# Designing a minibinder for the taxis protein CheF

The target is the taxis protein CheF from Halobacteria: MSGGEQKLADSPGKFMQVVADGRKAGGAEWQTGRFLLSNKRLIIATNEGKRTIPLSKLTSIKSRENVNEAVASVSNYLSIQFDQDVLLISPKDQESFEEKLYGAVLDQQVVLVKYPAVKGGVVQEVEWEKARLKLGEETVDLAISSGTFVEIELDDVGAVETTERTVLGEERRVVEIEHSVEEAVVQTHISGPTRVVGVLAGLVTSGREAADTDLTEEEFEVLMALYSGVSPFKIPDFVGMDVERVEEIFDDLVESGLLEEVRTRREISLQARGRNIASEVMENQ

The starting minibinder is: MFEELETEEDFEEWFYDERYKGIWEIIIEHNDDDEAYQEVLKEFKEEQKEMLKEFREYMKEKKK

All structures and effects on binding here are computed predictions, not measurements.

## 1. What does reversing a charge with K45E do?

Binder Lys45, on helix 2, rests against target Asn47 and forms a salt bridge with Glu48. The mutant is predicted to diminish binding and has no reliable docked position. Glutamate probably turns attraction to Glu48 into repulsion.

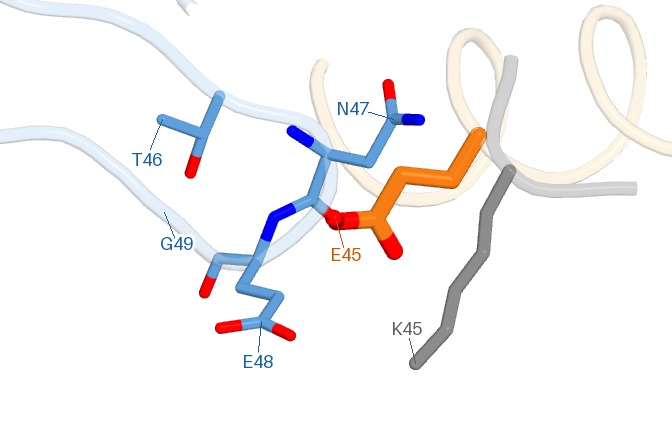
K45E beside target Asn47 and Glu48, with the old side chain gray, the new one orange and target residues blue. Each close-up shows one of several predicted models, with close polar atoms joined by dashes; the text follows the consensus of the predictions, so the two can differ.

## 2. How do I27A and F44Y fare together?

Binder Ile27, on helix 1, contacts target Leu36 and Lys50, while Phe44, on helix 2, only grazes Asn47. The modelled interaction gets weaker, and its geometry is uncertain. Alanine may leave a hydrophobic gap, but this pair cannot separate the substitutions.

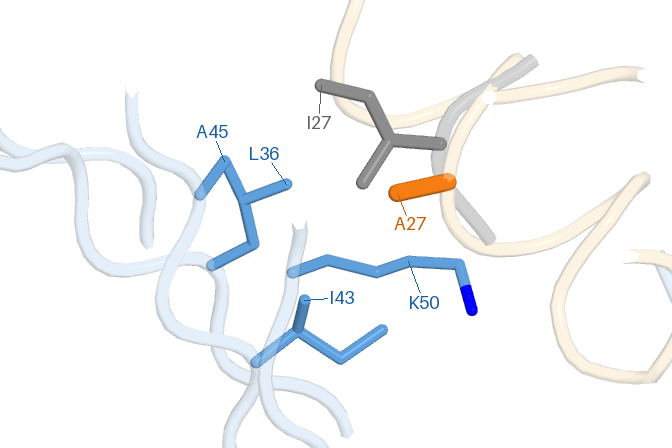
I27A near target Leu36, Ile43 and Lys50.

## 3. What happens with E13L and Y16Q?

On helix 1, binder Glu13 touches target Pro12 and Lys92. Tyr16 covers Thr32, Gly33 and Thr46 and hydrogen-bonds to Asn47's backbone. Predicted binding drops, with no dependable placement. Losing the broad aromatic ring is a plausible cause, though leucine could also contribute.

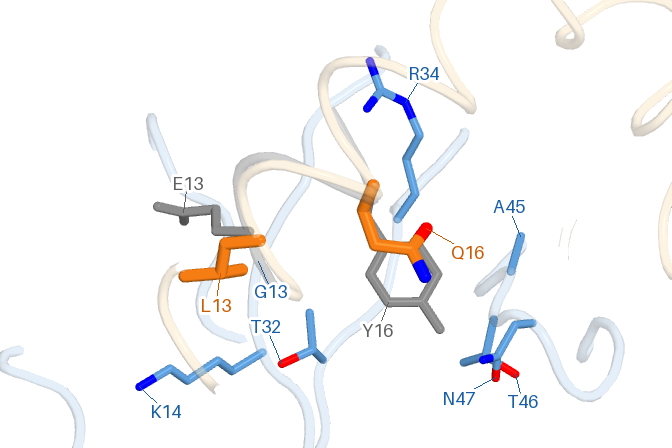
Y16Q and E13L near target Gly13, Thr32 and Asn47.

## 4. Does side-chain shape matter in I27L?

This substitution keeps the size of binder Ile27, which lies against target Leu36 and Lys50, but moves its branch point. The modelled interaction weakens, leaving the arrangement unresolved. Since the alanine-containing mutant also lost ground, this spot may need isoleucine's particular shape.

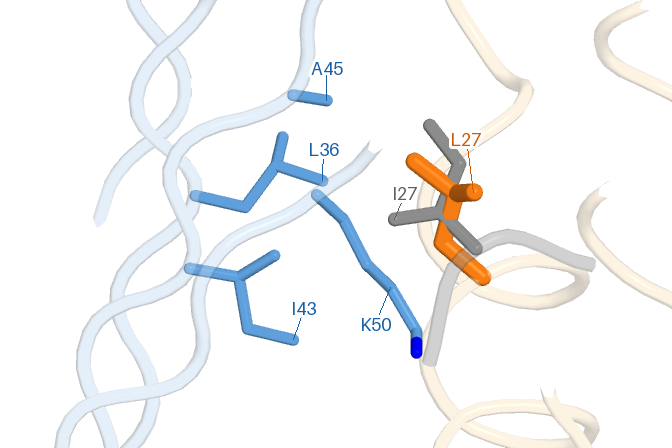
I27L near target Leu36, Ile43 and Lys50.

## 5. What comes of pairing E13I with Q48M?

Binder Glu13 sits against target Pro12 and Lys92, and Gln48, on helix 2, hydrogen-bonds to Asn47. The pair is predicted to boost binding and becomes the current lead.

Ile13 nestles against target Pro12, Gly13 and Thr32, Met48 only brushes Asn47, and binder Glu9 now reaches target Lys14. A nonpolar side chain plausibly suits that uncharged strand surface, although neither substitution is tested alone.

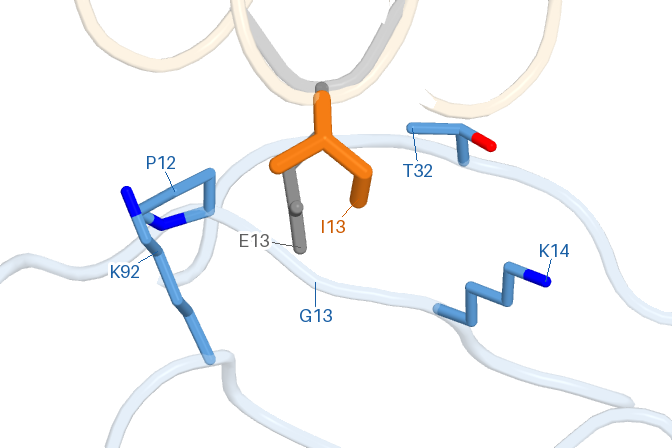
E13I near target Pro12, Gly13 and Thr32, with the old binder overlaid on the new pose.

## 6. What is the effect of E9L?

In the current lead, binder Glu9, on helix 1, leans on target Lys14 and forms a salt bridge with it. Leucine is predicted to diminish binding sharply. No trustworthy complex emerges, but the likely loss is the charge pairing.

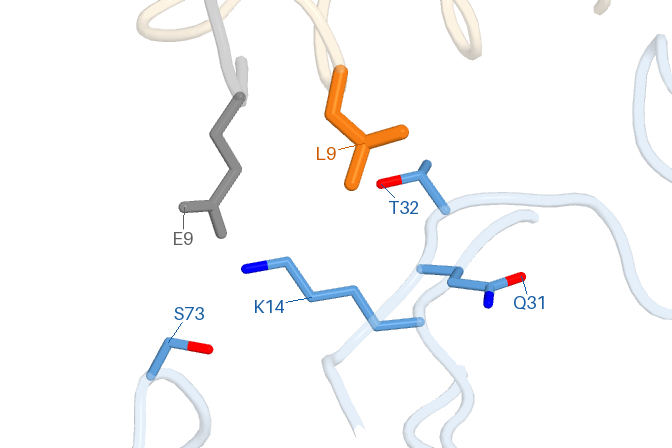
E9L near target Lys14 and Thr32, overlaid on the earlier design's pose.

## 7. And an aromatic ring, with E9F?

Phenylalanine replaces the same binder glutamate that pairs with target Lys14. The modelled interaction gets much weaker, again without a clear docking arrangement. Both hydrophobic replacements lack a negative charge, suggesting that nonpolar surface cannot stand in for the salt bridge.

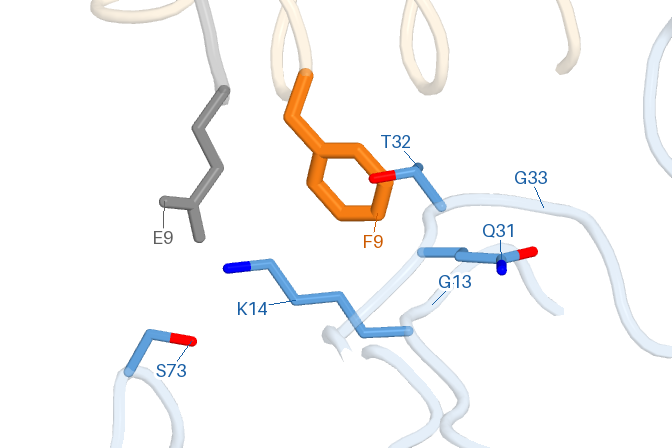
E9F near target Lys14 and Thr32, overlaid on the earlier design's pose.

## 8. How does the interface respond to Y20L?

Binder Tyr20, on helix 1, lies across target Arg34, Ala45, Thr46 and Asn47, hydrogen-bonding to Asn47 and the backbone there and at Thr46. Binding is predicted to weaken.

Leu20 retains only Arg34. New contacts elsewhere, including binder Ile28's backbone with target Arg41, apparently cannot make up for tyrosine's reach and hydrogen bonds.

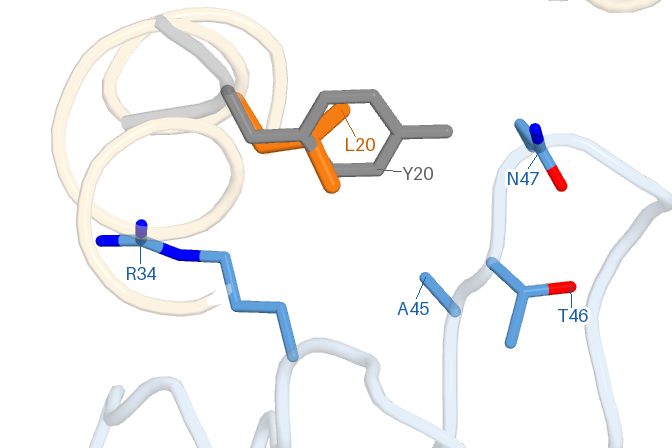
Y20L near target Arg34, Ala45, Thr46 and Asn47.

## 9. What does removing a hydroxyl with Y37F do?

Binder Tyr37, on helix 2, rests on target Lys50. Predicted binding is essentially unchanged, so the current lead keeps tyrosine. Phe37 makes the same contact, suggesting that the ring does the work at this stage.

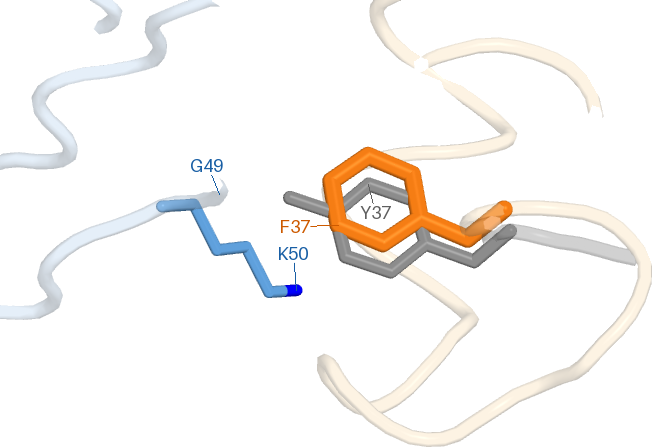
Y37F beside target Gly49 and Lys50.

## 10. What does F44Y do alone?

Binder Phe44 sits at the fringe of the interface, just skimming target Asn47. The modelled interaction gets stronger, and this mutant takes over as the current lead.

Tyr44 is equally peripheral, so the contacts do not explain the gain. The result points to I27A as the problem in the second mutant, though the surrounding sequence has since changed.

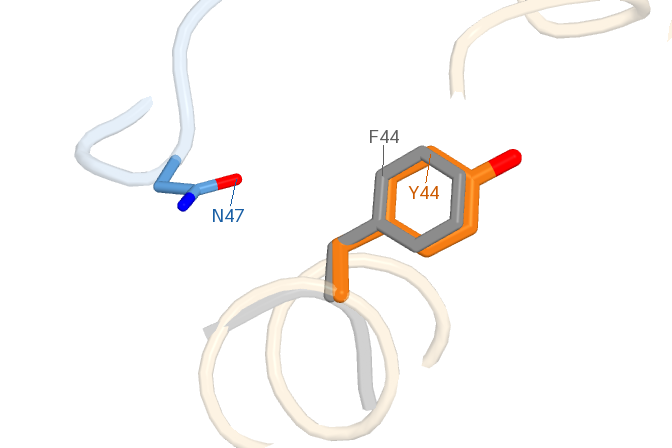
F44Y beside target Asn47.

## 11. What follows from combining Y16F and D32L?

Binder Tyr16 spans target Thr32, Gly33, Thr46 and Asn47 and hydrogen-bonds to Asn47's backbone. Asp32, in the binder's loop, forms a salt bridge with target Arg41. Predicted binding falls steeply, and the binder cannot be placed with confidence. Losing the hydroxyl, the charge or both could be responsible.

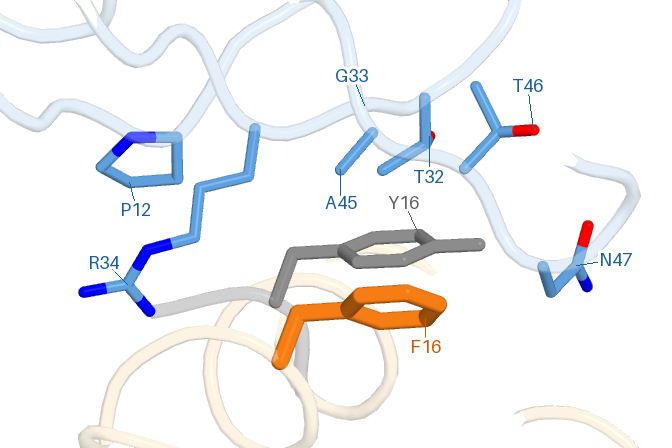
Y16F near target Thr32, Gly33, Thr46 and Asn47.

## 12. Does side-chain length matter in E9D?

This substitution shortens binder Glu9, the salt-bridge partner of target Lys14, by one carbon. The modelled interaction holds about steady, and the current lead keeps glutamate. Asp9 preserves both packing and bridge. Considering leucine and phenylalanine too, charge seems to matter more than length.

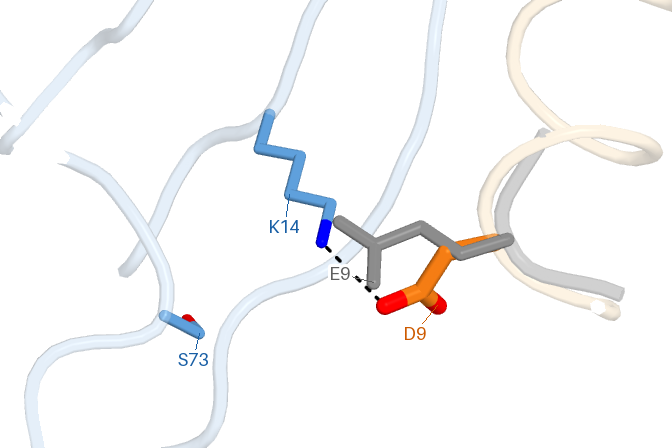
E9D near target Lys14 and Ser73.

## 13. What does trimming a side chain with L41V do?

Binder Leu41, on helix 2, presses against Asn47 and Gly49 in and beside a target loop. Valine is predicted to boost binding, making this the current lead.

Val41 keeps only Asn47, but binder Ile23 and Tyr37 now reach target Ala45, and binder Asp32's backbone hydrogen-bonds to target Lys50. The smaller side chain may let the helices settle closer.

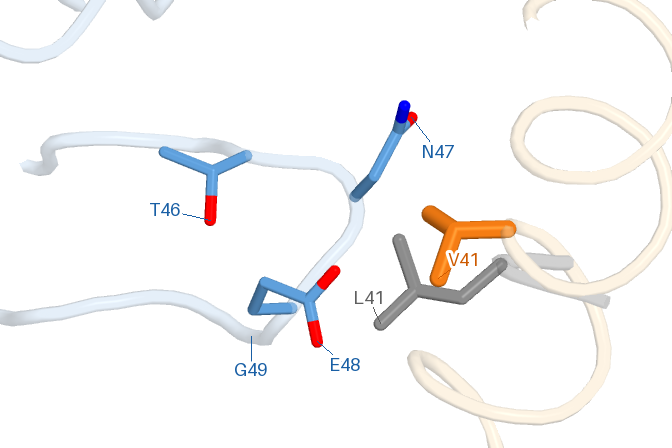
L41V near target Asn47, Glu48 and Gly49.

## 14. How does a longer acid fare in D17E?

Binder Asp17, on helix 1, touches target Pro12, forms a salt bridge with Lys92 and hydrogen-bonds through its backbone to Arg34. Predicted binding hardly moves, so aspartate stays. Glu17 reproduces these contacts, probably because the flexible lysine accommodates either length.

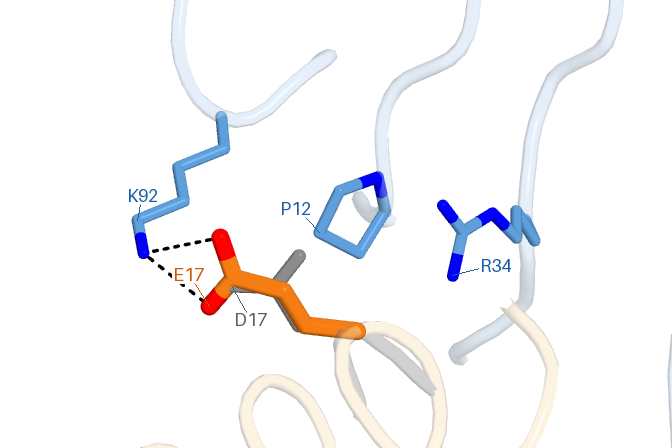
D17E near target Pro12, Arg34 and Lys92.

## What does CheF want from a binder?

The best design carries E13I, L41V, F44Y and Q48M. Its modelled interface is confident, and its predicted binding is far stronger than at the start.

Its sequence is: MFEELETEEDFEIWFYDERYKGIWEIIIEHNDDDEAYQEVVKEYKEEMKEMLKEFREYMKEKKK

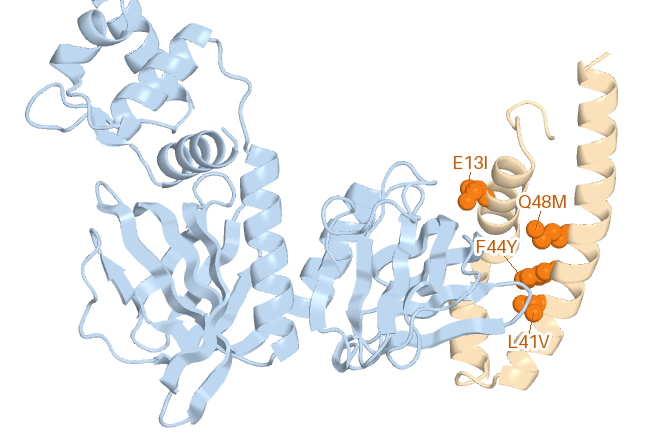
The final complex, with the target pale blue, the binder pale orange and side chains changed from the start as orange spheres.

The predictions favor a first helix that combines charge pairing with close packing. Binder positions 9 and 17 accept either acid, facing target Lys14 and Lys92. Ile13 covers the target's Pro12 patch, while Ile27 fits against Ile43 and Lys50. Binder Tyr16 and Tyr20 supply rings and hydrogen bonds around target Thr46 and Asn47, though only Tyr20 is tested alone.

Beyond that helix, the models favor a compact valine at binder position 41, an aromatic ring at 37, tyrosine at 44 and Lys45 opposite target Glu48. Binder Asp32, paired with target Arg41, also looks worth keeping.

The substitutions to avoid, by these predictions, are hydrophobic residues at binder position 9, leucine at 20 or 27, and a negative charge at 45.